This site on a DUF1579 domain-containing protein from Acanthopleuribacteraceae posed a problem of mixed chemistry. Its strands and loops set acidic and polar side chains beside greasy ones, so a binder had to cover nonpolar surface without stranding groups that need water or a hydrogen-bond partner.

Target sequence: MQWIYLVLTLLQPTQSFEGPNGFDFFLGDWQASQRWLQEDMTYNAFTNRAHVYKILQGHGIQDDNFKPEEGRETYFGSAMRIFDGENRRWICRWYDGGKRVLGKDFFLAANEAGFSGVIDGQDQHGKYRDHLSFHHITQRQFRWKMVRRYEGLDRDFLIGEITYTRIEEDTK

Starting minibinder, 72 residues: MEEFVEALSKFFGKKKILLIEIMKQAFEKVLKDPEIKTPEDVKKYFKEYYPFVSSPEFLELVAKFYEKYKFK

Folding the sequences together gives this model.
């Protein structure tokens, strides 16, 4: 009896995010609880639904995002992530559904915790580097964050944070 | 430095806390930079690194406070 429990405990698989199926944990439907840093240093919080599926015959993954609006859902954007096997990374873009504008490429690479990437940019506060990550990944919940460092400052700012919680479908 | 932060708050609005903090830290670096020696050097710095907020009125503000704090 004790050997059976020990073996079952030790057989927990280590999750790997390498390869073209690295984002498979993200497939399905999710509640996304988000907060985004505002100019007054408070956070704007909201919740949306994400629907995630394979594209390009399994070579990519897309999440479609919907916000609640007076008893219905309004689409507001999608992220597309395409596996680049030659460079061992994912080529990513955001499509703004309101403005109908496709953003520039950014890249994500797998690591032990999930995924990370870097985006360089500039706004009224100056030049910056954003560090993106997917982390604390389970089958039912995971987190995403964007941490910004402005050039010339000695501190980081949590610009955005999302907690994804899987929406369970009724099996009946 | 409190006077400068108050001036930034009046210029940008007190709810622009992130912008004010960033401008404060940029100005502190300017005061310590040995290559920045004149009010015109300060204006050039802010035009180069913070073009989106560097109106003529803002540049005069930072130049004024540079003269005030640089010569103690």
């Amino acid at each position: 009896m004790q050997w059976i429990y020990l073996v079952l405990t030790l057989l927990q698989p280590t999750q790997s995010f390498e390869g073209p199926n690295g984002f498979d944990f993200f497939l399905g439907d999710w509640q996304a609880s988000q907060r985004w840093l505002q100019e007054d240093m408070t956070y704007n919080a909201f919740t949306n639904r994400a629907h995630v599926y394979k594209i390009l015959q399994g070579h990519g993954i897309q999440d479609d995002n919907f916000k609640p609006e007076e008893g219905r859902e309004t689409y507001f954007g999608s992220a597309m992530r395409i596996f680049d096997g030659e460079n061992r990374r994912w080529i990513c873009r955001w499509y703004d559904g309101g403005k109908r504008v496709l953003g520039k490429d950014f890249f994500l690479a797998a690591n032990e915790a999930g995924f990370s990437g870097v985006i360089d940019g500039q706004d009224q506060h100056g030049k910056y580097r954003d560090h993106l990550s997917f982390h604390h990944i389970t089958q039912r919940q995971f987190r995403w964050k964007m941490v910004r460092r402005y050039e010339g400052l000695d501190r980081d700012f949590l610009i955005g944070e999302i907690t994804y919680t899987r929406i369970e479908e009724d099996t009946k | 430095m409190e006077e400068f932060v108050e001036a930034l708050s009046k210029f940008f609005g007190k709810k622009k806390i992130l912008l004010i903090e960033i401008m404060k830290q940029a100005f502190e670096k300017v005061l310590k930079d040995p290559e920045i020696k004149t009010p015109e050097d300060v204006k050039k710095y802010f035009k180069e690194y913070y073009p989106f907020v560097s109106s003529p009125e803002f540049l005069e503000l930072v130049a004024k406070f540079y003269e005030k704090y640089k010569f103690k």

Every structure and binding effect described here was a computational prediction, not a measurement. A script chose the substitutions, and each mutant was built on and compared with the best design so far, called the template.

## Leu18Phe

With Leu18Phe in the sequence, predicted affinity was much lower. Leu18, in the binder's second helix, had rested against the target's Met41, His125 and Phe157 and made a backbone hydrogen bond with Glu39. The mutant could not be placed reliably on the target, perhaps because a rigid ring fitted this space less well than a branched chain.

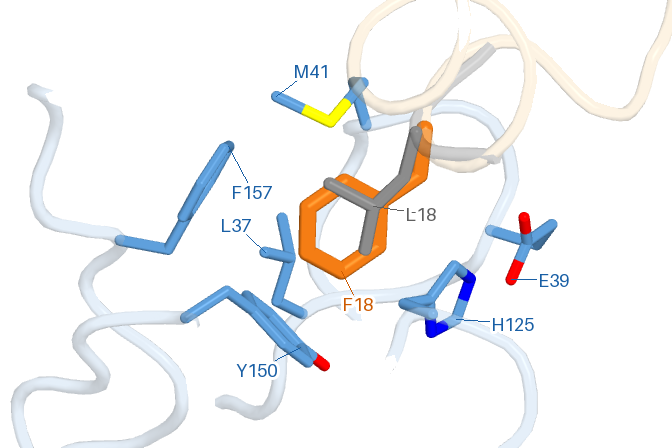
Leu18Phe near the target's Met41, His125 and Phe157, with the old side chain gray, the new one orange and target residues blue. Only one of the repeated predictions is pictured each time, with dashes for its possible hydrogen bonds; the text counts only contacts that most of the models share.

## Tyr50Phe

According to the prediction, Tyr50Phe made the binder far better at holding the target. This loop residue lost only a hydroxyl, but its contacts moved from the target's His125 and Gly126 to Gly152 and Leu153, plausibly a better home for a nonpolar ring. Elsewhere, binder Leu18 reached target Leu37, and binder Glu21 met Met41 and formed a salt bridge with Arg155, while binder Ile17 lost its backbone bond to Glu39. This mutant became the template.

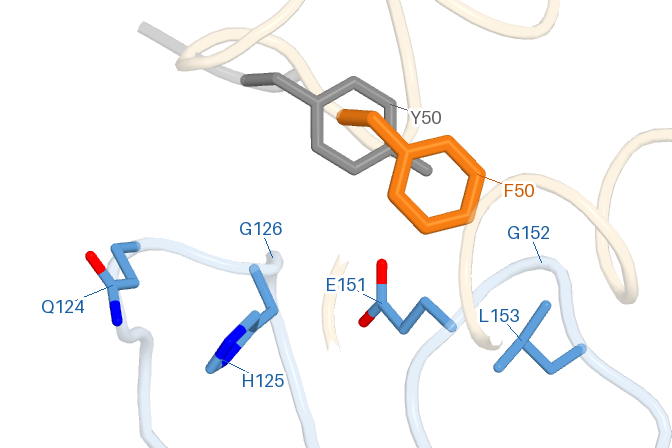
Tyr50Phe with the target's His125, Gly126, Gly152 and Leu153.

## Ile17Pro

The predicted change in binding for Ile17Pro was an increase. Both residues lay against the target's Asp40 and Met41. Proline often suits the start of a helix, and here there was no longer a backbone bond to Glu39 to disturb. Contacts farther along shifted in both directions, including a new hydrogen bond from binder Lys29 to target Gly152, so the cause was uncertain. Pro17 was carried forward.

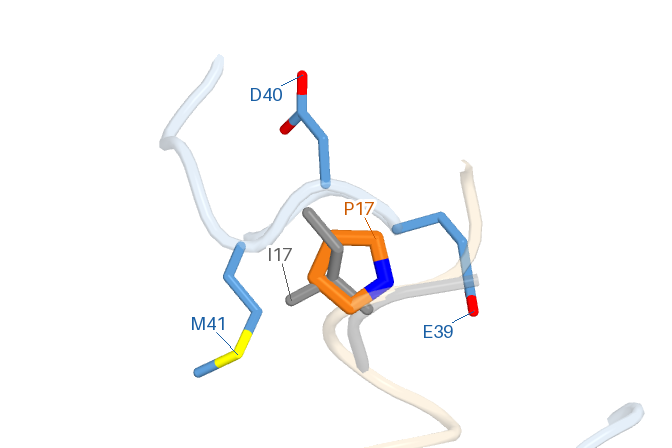
Ile17Pro beside the target's Glu39, Asp40 and Met41.

## Tyr45Val

As a variant of the template, Tyr45Val was predicted to be a much weaker binder. From the third helix, Tyr45 had touched the target's Gly152 and hydrogen-bonded to its backbone. Valine has neither the reach nor the hydroxyl, which may explain why no dependable complex emerged.

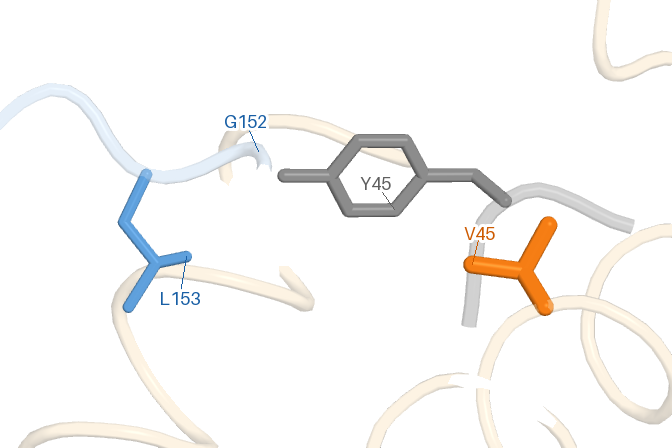
Tyr45Val near the target's Gly152 and Leu153.

## Phe50Arg

Carrying Phe50Arg, the binder was expected to attach less firmly. Arginine kept the contact with the target's Leu153 and added hydrogen bonds to the backbone of His125 and Glu151, but binder Gln25 and Lys29 lost their links to Phe157 and Gly152. The new bonds may not have repaid the cost of pulling a charged group out of water.

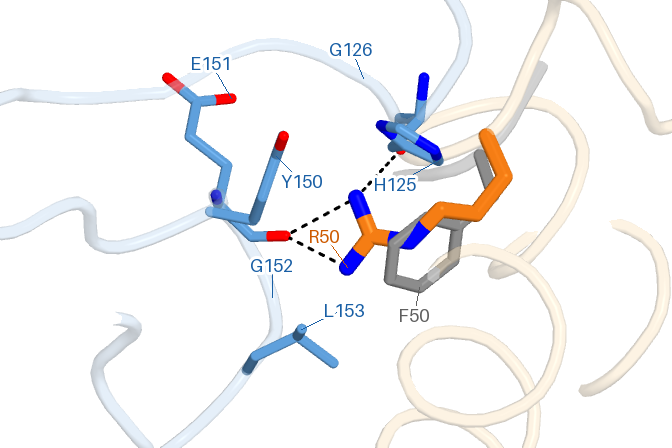
Phe50Arg among the target's His125, Glu151 and Leu153.

## Tyr49Ser

Adding Tyr49Ser made modelled binding far weaker. This third-helix tyrosine had covered the target's Glu151 and Gly152, and with serine the binder's position became uncertain. Glycine leaves its backbone exposed to a flat ring, and serine was probably too small to cover it.

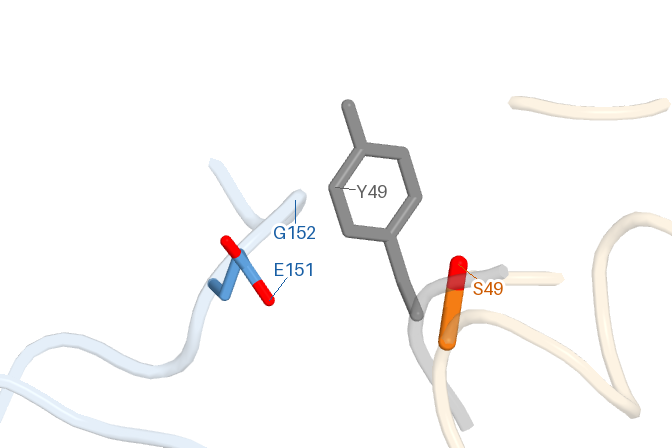
Tyr49Ser beside the target's Glu151 and Gly152.

## Phe52Leu

Once Phe52Leu was in place, predicted affinity fell. The phenylalanine, in a binder loop, had leaned on the target's Gln122 and Gly126, whereas leucine only grazed Gln122, Asp123 and Gln124. A new salt bridge between binder Lys29 and target Asp154 apparently did not make up for the looser fit.

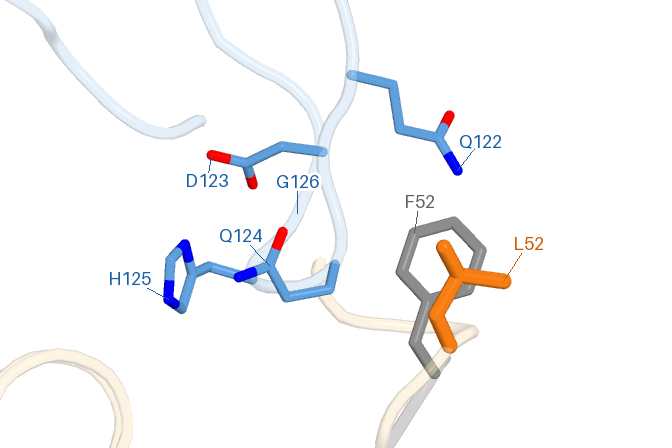
Phe52Leu along the target's loop-and-strand segment from Gln122 to Gly126.

## Tyr49Asn

The prediction had Tyr49Asn holding the target far less well. Like serine, asparagine gave no trustworthy arrangement of the complex. Both can form hydrogen bonds, so polarity alone seemed no replacement for the broad ring over the target's Glu151 and Gly152.

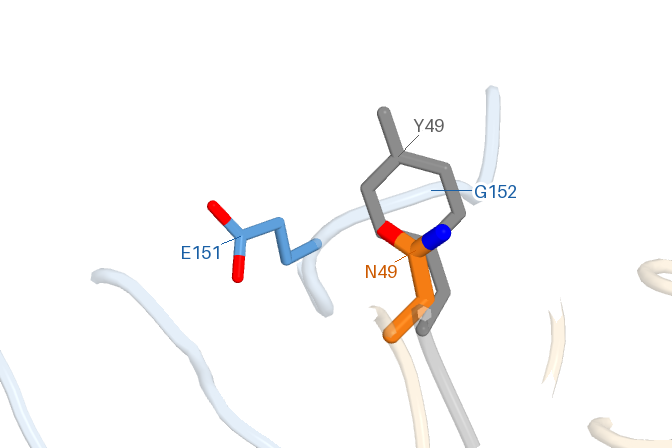
Tyr49Asn next to the target's Glu151 and Gly152.

## Pro17Ala/Phe52Lys

For Pro17Ala/Phe52Lys, the computed change was a gain in binding. Ala17 stayed against the target's Asp40 and Met41 and recovered the backbone bond with Glu39, consistent with alanine restoring the amide hydrogen that proline lacks. Lys52 traded Gln122 and Gly126 for Gln124, a polar neighbour that may suit it better than it suited leucine. Binder Ile22 and Phe50 also regained Leu153 and Gly152, respectively. Neither substitution was tested alone, so the credit could not be divided, and both entered the template.

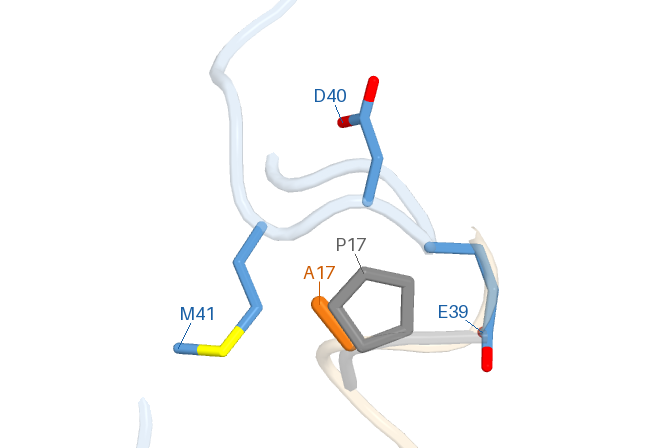
Pro17Ala, part of the double substitution, with the target's Glu39, Asp40 and Met41.

## Leu19Val/Glu28Asp

Relative to the template, Leu19Val/Glu28Asp was a far weaker predicted binder. Both substitutions shortened side chains in the second helix. Val19 still touched the target's His125 but lost the backbone hydrogen bond to Glu39, and Asp28 no longer held the salt bridge to Arg155. Valine and aspartate are also poorer helix formers than the residues they replaced, so either could have been responsible.

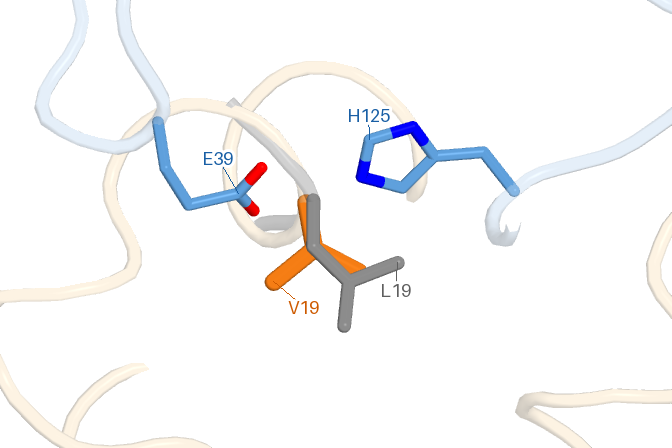
Leu19Val, part of the double substitution, near the target's Glu39 and His125.

## Ala26Leu

With Ala26Leu, the binder was predicted to attach much less firmly. The second-helix alanine had only brushed the target's Gly152 and Leu153, and leucine made real contact with Leu153. Despite some gains elsewhere, binder Tyr45 lost its hydrogen bond to Gly152 and Tyr49 lost its contact there. The extra bulk probably pushed that target loop away from the tyrosines.

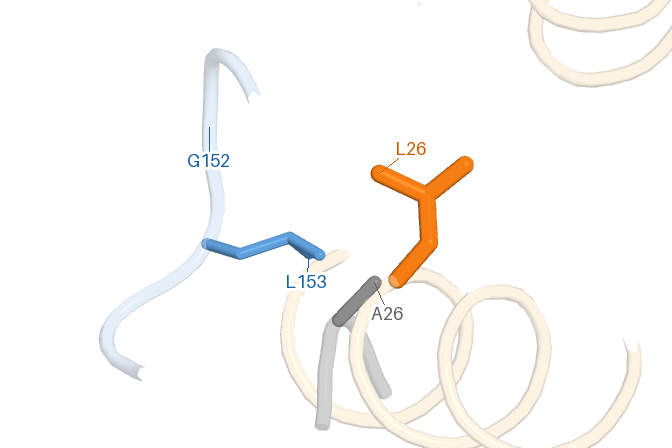
Ala26Leu facing the target's Gly152 and Leu153.

## Lys29Phe/Phe50Asn

Introducing Lys29Phe/Phe50Asn was expected to weaken binding greatly. Lys29 had lain against the target's Leu153, but Phe29 merely skimmed Gly152. Asn50 gave up Gly152 and Leu153 for a hydrogen bond to the backbone of His125, and the same tyrosine interactions with Gly152 were lost again. This echoed Phe50Arg, though the blame could not be assigned to one substitution.

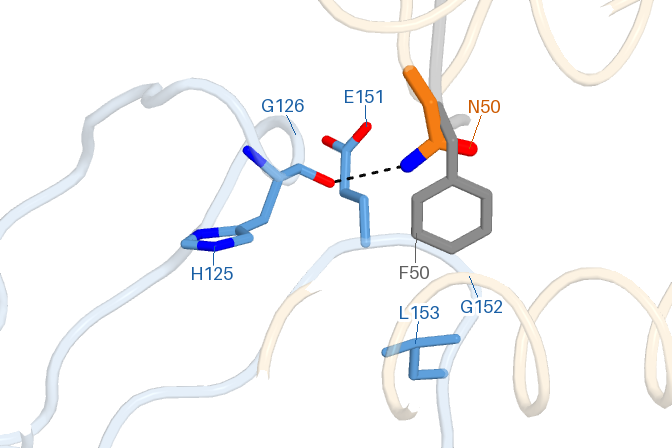
Phe50Asn, part of the double substitution, with the target's His125, Gly152 and Leu153.

## Ala17Gln/Leu18Tyr

With Ala17Gln/Leu18Tyr in the sequence, computed affinity was lower. Gln17 kept alanine's contacts, and Tyr18 kept leucine's while adding a hydrogen bond to the target's Tyr150. However, binder Gln25 left Phe157 and Phe50 left Gly152. As with Leu18Phe, a ring at position 18 may have strained the fit, although the glutamine could also have contributed.

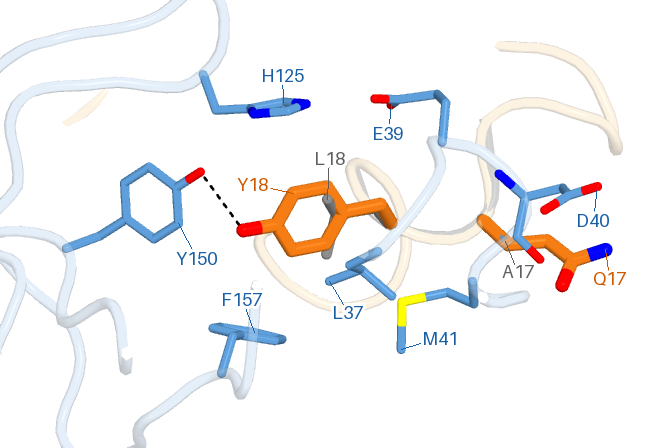
Ala17Gln/Leu18Tyr among the target's Glu39, Met41, His125, Tyr150 and Phe157.

## Ile22Val

According to the prediction, Ile22Val loosened the binder's hold. Valine touched the same target residues as isoleucine, namely His125, Tyr150, Leu153 and Phe157, and only binder Lys52's contact with Gln124 disappeared. The contacts explained little, but one carbon fewer probably filled this largely nonpolar hollow less completely.

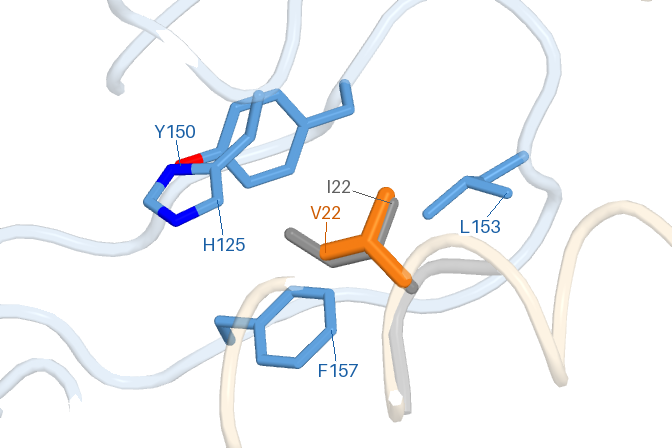
Ile22Val surrounded by the target's His125, Tyr150, Leu153 and Phe157.

## Lys15Arg

The predicted change for Lys15Arg was essentially none. Both positive side chains sat in a binder loop at the rim, hardly meeting the target's Glu39 and Asp40, so their different shapes probably mattered little. Lysine stayed.

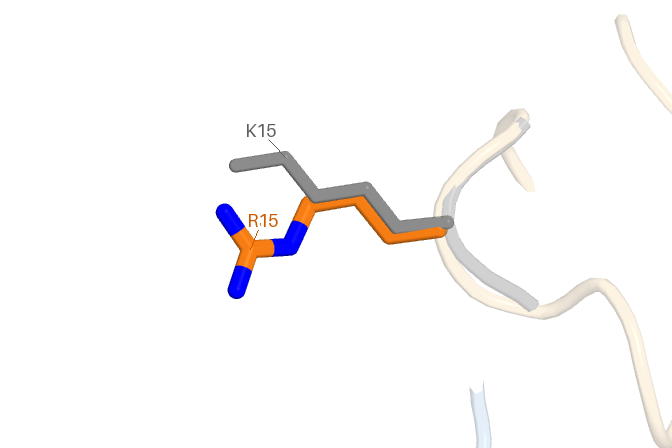
Lys15Arg, with no target residue close enough to be drawn.

## What this target wants

The best design was the Pro17Ala/Phe52Lys mutant, which differed from the start by Ile17Ala/Tyr50Phe/Phe52Lys. It was predicted to bind far better than the starting design, with a confidently modelled interface.

Its sequence: MEEFVEALSKFFGKKKALLIEIMKQAFEKVLKDPEIKTPEDVKKYFKEYFPKVSSPEFLELVAKFYEKYKFK

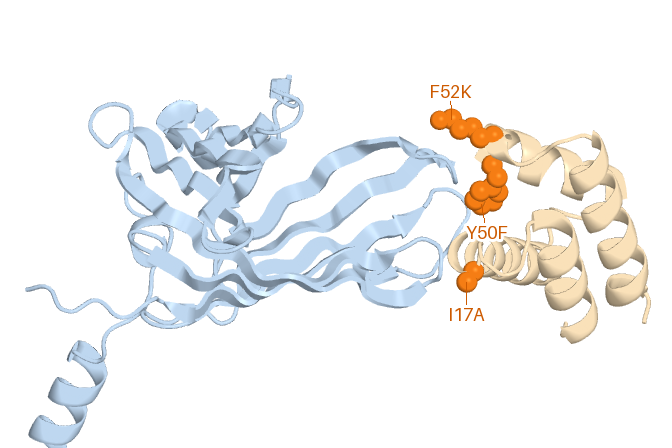
The final complex, with the target pale blue, the binder pale orange and the side chains that differ from the start as orange spheres.

The predictions favored a second helix anchored to the target's Glu39 through the backbone of binder residues 17 to 19, with Leu18 and Ile22 filling the surface around His125 and Phe157. Both core positions did best with branched aliphatic side chains of just that size. The target loop from Glu151 to Leu153 was best covered by rings: tyrosine at binder positions 45 and 49 and phenylalanine at 50, with a small alanine at 26 leaving them room. At the edges, the best design placed Glu28 against the target's Arg155 and Lys52 against Gln124, though neither was tested alone.

The predictions argued against rings at 18, a shorter chain at 22, bulk at 26, small residues at 45 or 49, and polar groups at 50. Added hydrogen bonds did not rescue mutants that loosened their grip around the target's Gly152.